Nanobody substitutions against a probable Fe(2+)-trafficking protein

The nanobody covers a proline-rich loop and the neighbouring helical surface of the probable Fe(2+)-trafficking protein from Stenotrophomonas maltophilia. This patch mixes aromatic and aliphatic side chains with a few polar and charged ones.

Target sequence: MPRTVFCQYEQRDAEGLDFVPYPGELGQRIFNNIGKQAWAAWLAHQTMLINENRLSPRTPEHRAFLEGELVKFLFEKDAQKPAGFTPEA

Starting nanobody (VHH): QVQLQESGGGLVQPGGSLRLSCAASGFVDDETLESWVRQAPGEGREWVSSILVRDGSTYYADSVKGRFTIARDNVKNTLYLLMDSLKSDDTAVYYCARYELYVGDGTSWGQGTQVTVSS

Co-folded model of the target and the binder:
Amino acid sequence: MPRTVFCQYEQRDAEGLDFVPYPGELGQRIFNNIGKQAWAAWLAHQTMLINENRLSPRTPEHRAFLEGELVKFLFEKDAQKPAGFTPEA
Amino acid sequence: QVQLQESGGGLVQPGGSLRLSCAASGFVDDETLESWVRQAPGEGREWVSSILVRDGSTYYADSVKGRFTIARDNVKNTLYLLMDSLKSDDTAVYYCARYELYVGDGTSWGQGTQVTVSS
Repeated sequence: MPRTVFCQYEQRDAEGLDFVPYPGELGQRIFNNIGKQAWAAWLAHQTMLINENRLSPRTPEHRAFLEGELVKFLFEKDAQKPAGFTPEA
Repeated sequence: QVQLQESGGGLVQPGGSLRLSCAASGFVDDETLESWVRQAPGEGREWVSSILVRDGSTYYADSVKGRFTIARDNVKNTLYLLMDSLKSDDTAVYYCARYELYVGDGTSWGQGTQVTVSS
């Protein structure tokens, strides 16, 4: 039976991830609040960021940049919306 | 292609201990999160514990904190789960998984090993 989470990105119940996909407290936040499809969308976006900016995940500064973009992409999208925003289904 | 093989499962009494192993073939990148995930009959998968290859940082589900220990032998490329104070609720098939943090579809799974805790 698949896990269900209320996905903060999609603003609806969605199938959750099978494991924590990132280290630390942020990983727990993603696991509890982000569905599989939203995570896949972030991974596609992350690949674009790495390619467009020629990033190396071995570089701590580049990892910090990607982490910041992760939080913006998954969690801060709605925080930047005007009051009265209605999420799409 | 990474291949993962778990071992060390078995039948134990409540309060007992087991050590699970997950042998891996192939290269492991520093930005890899290795995990144990379990699944009891008729239930979904439950994340148990993870370790980050780069720095050895460990993470545990609340249900296992203080009882389970995740460890990695970098020379043998082997992941371990030391399980102490086992309870009947720990009965499950235990899988190891390897997740490359910055690669799109970078998840690999083992075939699982059965742990049964019963009196």

All structures and binding outcomes here are computed predictions, not measurements. Numbering is sequential along each chain, with no antibody scheme. Each round modifies the incumbent, the best design so far, and is compared with it. Substitutions always refer to the binder.

Round 1. Y102L in CDR3 brings a large predicted loss. Tyrosine lies against target Pro57, Arg63 and Leu66, whereas leucine reaches only Pro57 and Arg58. The salt bridge from binder Arg45 to target Asp18 also disappears. A broad ring probably fills this site better than a branched chain.

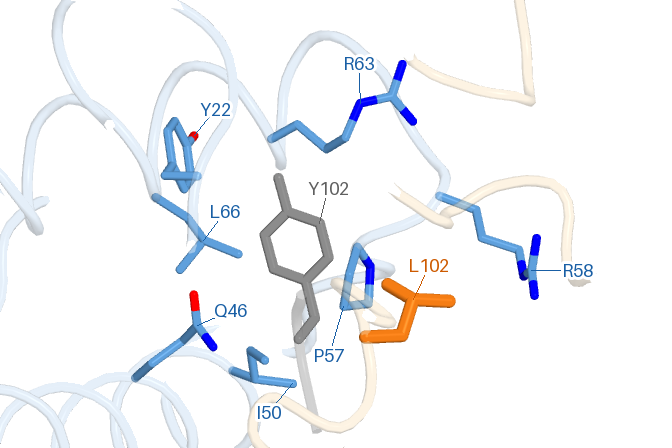
Y102L near target Pro57, Arg58, Arg63 and Leu66, with the old side chain gray, the new one orange and target residues blue. Each close-up shows one of several predicted models, with close polar atoms joined by dashes; the text goes by what most predictions agree on, which may be fewer bonds.

Round 2. Y99L, also in CDR3, leaves predicted affinity about level and is not kept. Leucine still touches target Phe19 and Pro21 but cannot make tyrosine's hydrogen bond to Trp39, suggesting that this bond is dispensable.

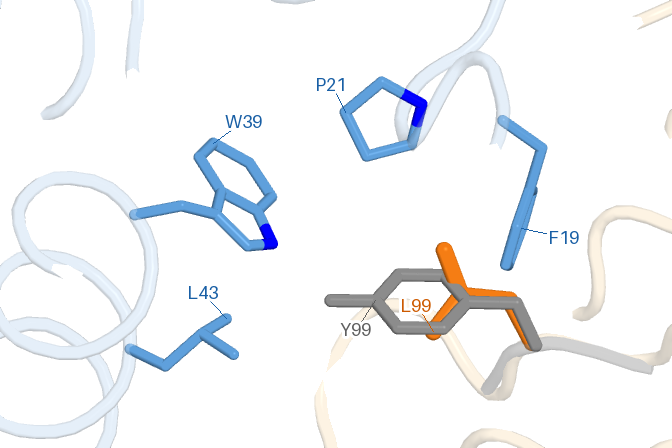
Y99L beside target Phe19, Pro21 and Trp39.

Round 3. With L33N in CDR1 and S50T in CDR2, the modelled interface deteriorates sharply. Binder Leu33 rests on target Pro21 and Tyr22, while binder Ser50 has no consistent partner. The variant cannot be placed reliably. A polar amide may suit those rings poorly, but the substitutions are not tested separately.

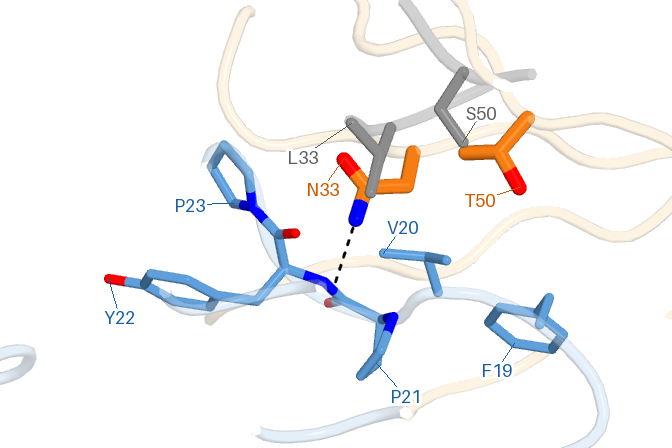
L33N and S50T by the target loop from Phe19 to Pro23.

Round 4. Y99H and G104E, both in CDR3, come out ahead in the prediction and are carried forward. Histidine retains target Phe19 but gives up Pro21 and the Trp39 bond, and binder Leu101 leaves target Tyr22. Where glycine only grazes target Leu43, glutamate lies against Leu43 and Ala44. Covering more of this helix could explain the gain, though the result belongs to the pair.

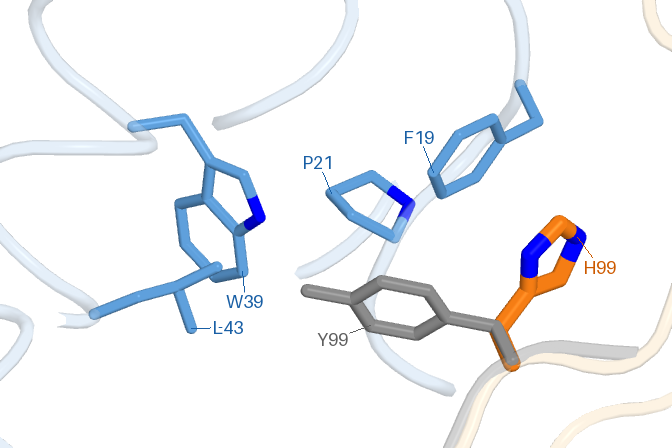
Y99H with target Phe19, Pro21, Trp39 and Leu43.

Round 5. Y59K in CDR2 with Y102V is predicted to impair binding severely. In the incumbent, Tyr59 covers target Pro23 and Gly24, and Tyr102 sits among target Gln46, Pro57, Arg63 and Leu66. No dependable arrangement emerges for the variant. Removing both rings plausibly costs too much packing.

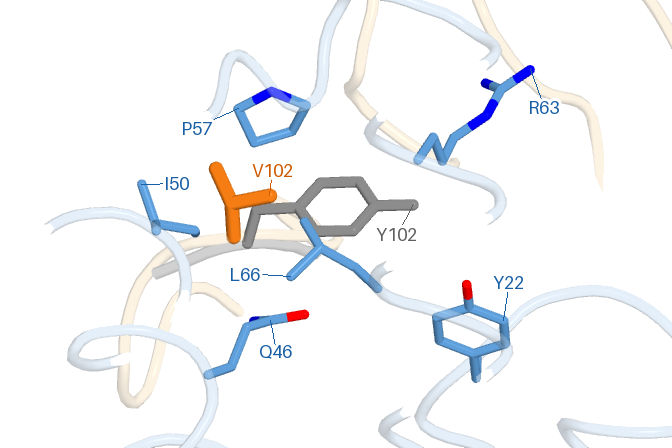
Y102V near target Gln46, Pro57, Arg63 and Leu66.

Round 6. Predicted affinity falls steeply with R54I in CDR2 plus Y102H. Isoleucine ends binder Arg54's contact with the like-charged target Arg63. Histidine hydrogen-bonds to target Gln46 and keeps Pro57, but loses Arg63 and Leu66, while binder Leu101 loses its backbone bond to Gln46. The smaller, more polar ring is the likelier culprit, given round 1.

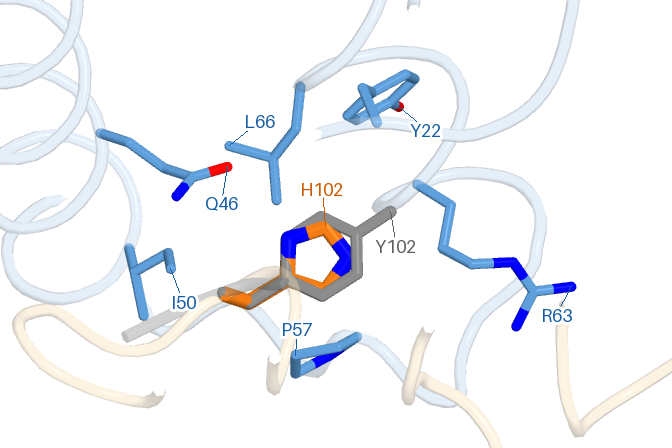
Y102H amid target Gln46, Pro57, Arg63 and Leu66.

Round 7. V28T in CDR1 with Y102F makes little predicted difference, so the incumbent stays. Neither residue at position 28 engages the target consistently. Phenylalanine loses target Gln46 but holds Pro57, Arg63 and Leu66, which suggests that tyrosine's ring matters more than its hydroxyl.

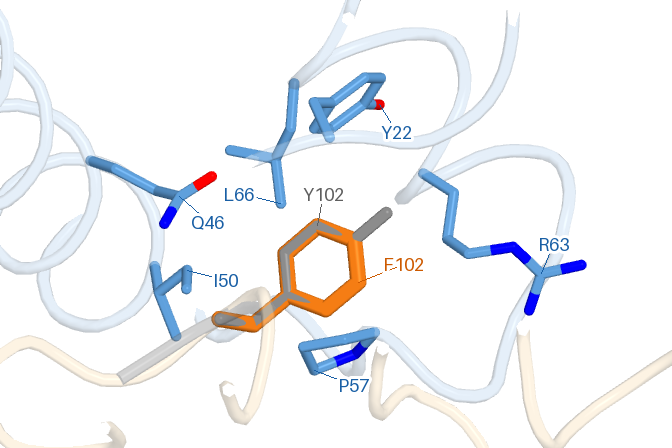
Y102F with target Gln46, Pro57, Arg63 and Leu66.

Round 8. L52Y in CDR2 gives a predicted gain and joins the incumbent. Both side chains touch target Pro23, but an aromatic face often stacks well on proline. Binder Leu33 also picks up target Pro21, and binder Tyr59 gains a hydrogen bond to the target's Gly24 backbone, so the loop may be better seated overall.

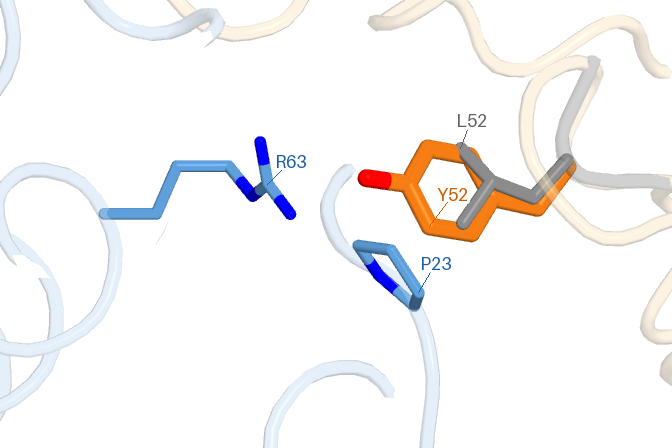
L52Y beside target Pro23 and Arg63.

Round 9. Y52L with E104W comes out behind in the prediction. Leucine still meets target Pro23, but the bond from binder Tyr59 to target Gly24 goes. Tryptophan keeps target Ala44 and loses Leu43, while binder Leu101 regains target Tyr22. Undoing the previous gain could account for the loss, leaving tryptophan's own effect uncertain.

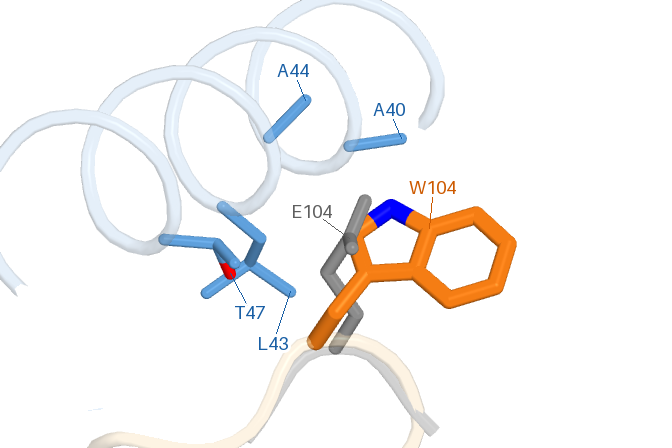
E104W near target Leu43, Ala44 and Thr47.

Round 10. The CDR3 pair E104M and T107V roughly ties in the prediction and is set aside. Methionine touches target Ala44 without Leu43, and valine, like threonine, touches Phe19. Binder Val37 and Ala97 also reach Phe19, and binder His99 bonds to the target's Pro21 backbone. Extra contacts need not add up to a gain.

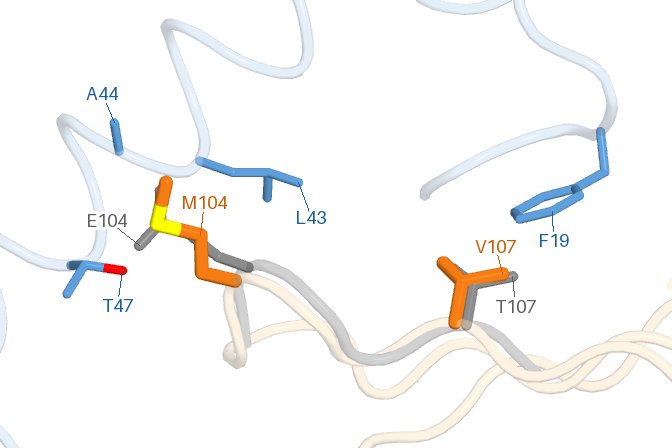
E104M and T107V with target Phe19, Leu43 and Ala44.

Round 11. With E31I and L33M in CDR1, the modelled interface improves, and both are kept. Position 31 trades a salt bridge with target Arg63 for packing against Pro57 and Arg58. The flexible methionine adds target Val20 to leucine's coverage of Pro21, Tyr22 and Pro23. Binder Asp29 and Asp30 now form salt bridges with target Arg58, and binder Ser35 meets target Phe19. Better packing and charge pairing may both help, but neither substitution can be credited alone.

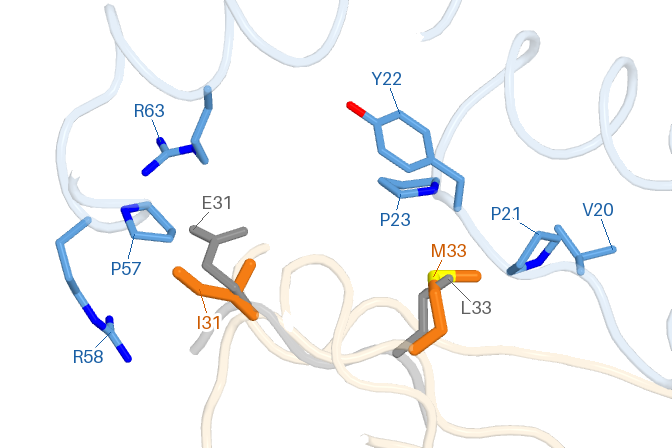
L33M and E31I with target Val20 to Pro23, Pro57, Arg58 and Arg63.

Round 12. Y102R causes a large predicted loss. Tyrosine's fit among target Gln46, Pro57, Arg63 and Leu66 gives way to a complex too uncertain to interpret. Arginine removes the ring and would bring positive charge near Arg63, both probably unfavorable.

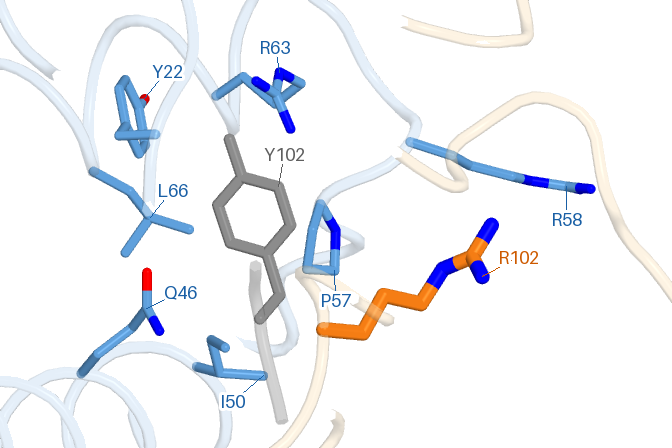
Y102R near target Pro57, Arg58, Arg63 and Leu66.

Round 13. The reversion H99Y barely moves predicted affinity, so histidine stays. Here both residues touch target Phe19 and Pro21 and hydrogen-bond to Trp39, although the variant loses binder Leu101's backbone bond to target Gln46. The tie hints that G104E supplies the gain in round 4, though the background has since changed.

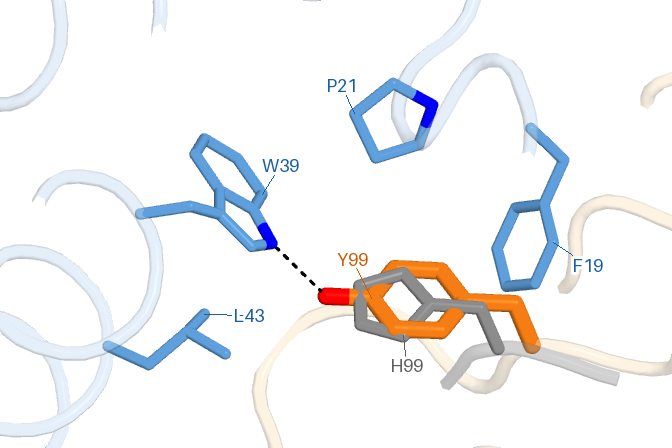
H99Y beside target Phe19, Pro21 and Trp39.

Round 14. L101E in CDR3 is predicted to impair binding. Leucine covers target Tyr22 and Pro23; glutamate keeps Tyr22, loses Pro23 and forms a salt bridge with Arg63. Binder Tyr52 also bonds to that arginine, but binder Tyr102 loses contact with it, and binder Ile31 leaves target Arg58. The new polar interactions apparently fail to repay the lost packing.

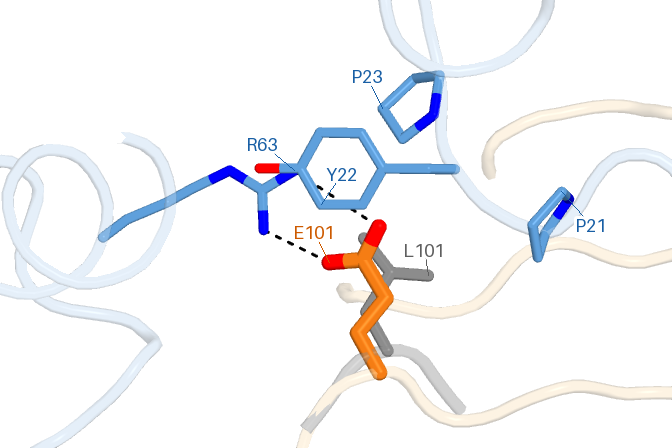
L101E with target Tyr22, Pro23 and Arg63.

Round 15. E104D is about neutral in the prediction and is not adopted. The shorter acid retains target Leu43 but not Ala44, and binder His99 loses its bond to target Trp39. Exact side-chain length seems unimportant here.

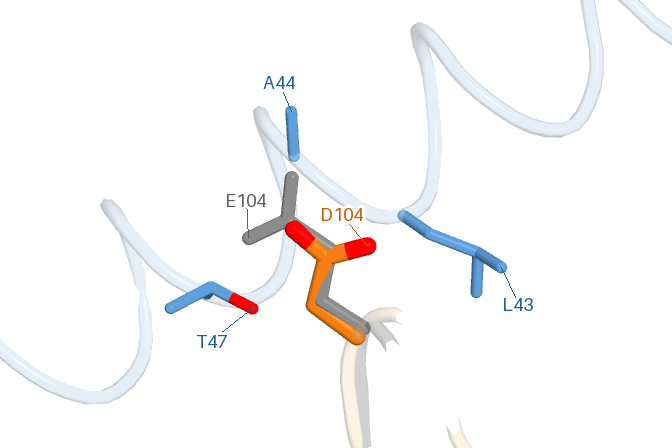
E104D beside target Leu43, Ala44 and Thr47.

Round 16. I31V with T107I leaves predicted binding much the same, and the incumbent stands. Valine gives up target Pro57 and Arg58 and only brushes Arg63, while isoleucine preserves threonine's contact with Phe19. Binder His99 gains target Leu43, and binder Arg54 no longer sits near target Arg58, which may compensate.

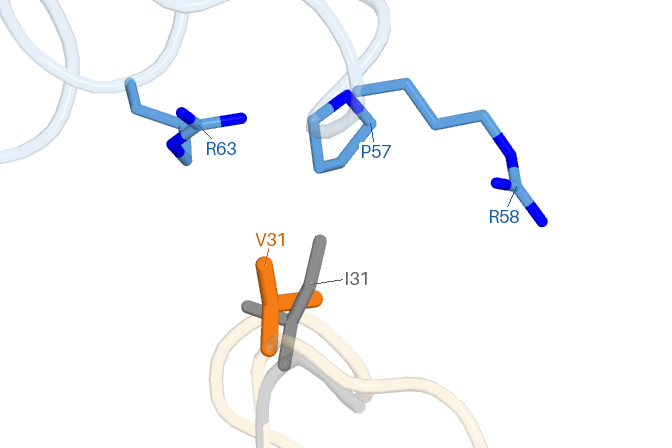
I31V near target Pro57, Arg58 and Arg63.

Round 17. S35Q in CDR1 yields no clear predicted change and is dropped. Serine and glutamine both touch target Phe19, so the longer side chain seems to fit without adding anything.

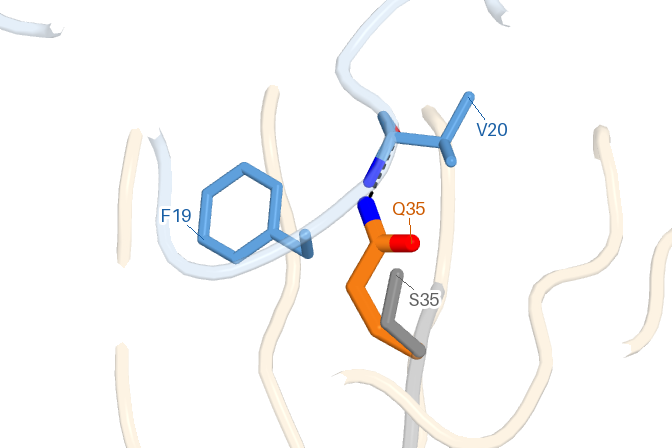
S35Q beside target Phe19 and Val20.

Round 18. With R54A, predicted affinity holds steady, and arginine is retained. Alanine removes a positive charge near target Arg58 and Arg63 but finds no partner, and binder Ile31 loses Arg58. Either the repulsion is mild or its relief is offset.

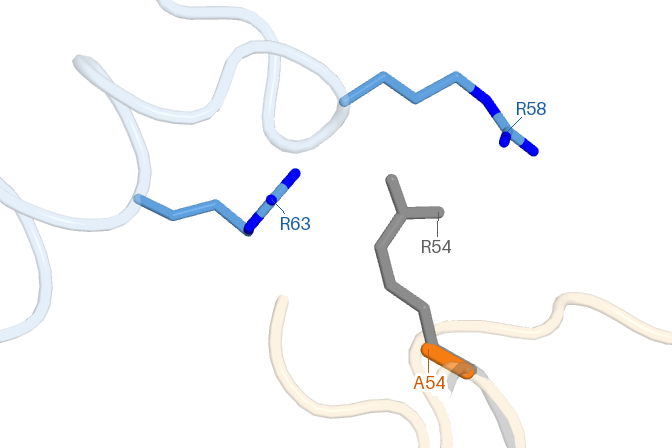
R54A near target Arg58 and Arg63.

Round 19. Predicted affinity falls with Y59G and T107Y. Glycine gives up tyrosine's packing against target Pro23 and Gly24 and its bond to the Gly24 backbone. The new Tyr107 keeps target Phe19 and takes over the Trp39 hydrogen bond from binder His99. Losing the ring at 59 is a plausible cause, though it is not isolated.

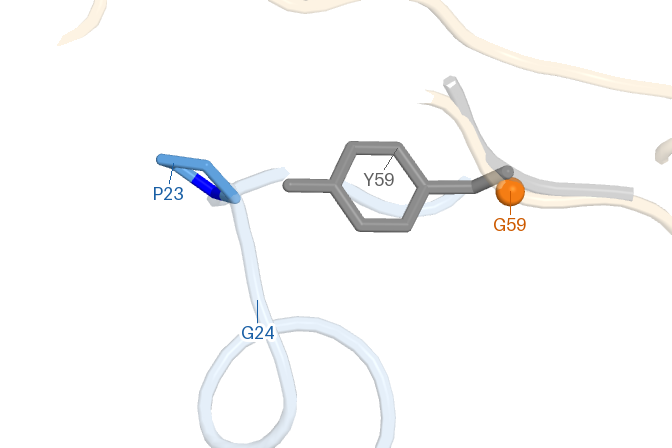
Y59G beside target Pro23 and Gly24.

The best design overall comes from round 11 and carries E31I, L33M, L52Y, Y99H and G104E. It comes out far ahead of the start in the prediction, with a confidently modelled interface.

Final sequence: QVQLQESGGGLVQPGGSLRLSCAASGFVDDITMESWVRQAPGEGREWVSSIYVRDGSTYYADSVKGRFTIARDNVKNTLYLLMDSLKSDDTAVYYCARHELYVEDGTSWGQGTQVTVSS

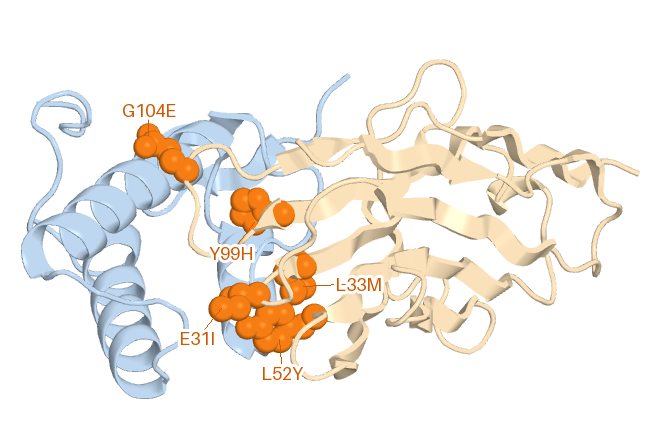
The final complex, with the target pale blue, the binder pale orange and side chains that differ from the start as orange spheres.

For this target, the predictions most clearly favor a tyrosine or phenylalanine ring at binder position 102, against target Pro57, Arg63 and Leu66. They also favor hydrophobic coverage of the target loop from Val20 to Gly24, supplied by binder Met33, Tyr52, Tyr59 and Leu101. Framework Trp47 and Trp109 contact target Phe19, and binder Asp29 and Asp30 pair with target Arg58, although none of these is varied.

Position 104 seems to benefit from a side chain that reaches target Leu43 or Ala44, whether glutamate, aspartate or methionine. Positions 35, 54, 99 and 107 allow some latitude, and either isoleucine or valine serves at 31. The predictions argue against aliphatic, smaller polar or positively charged replacements at 102, and against giving up packing on the proline-rich loop, even in exchange for a salt bridge.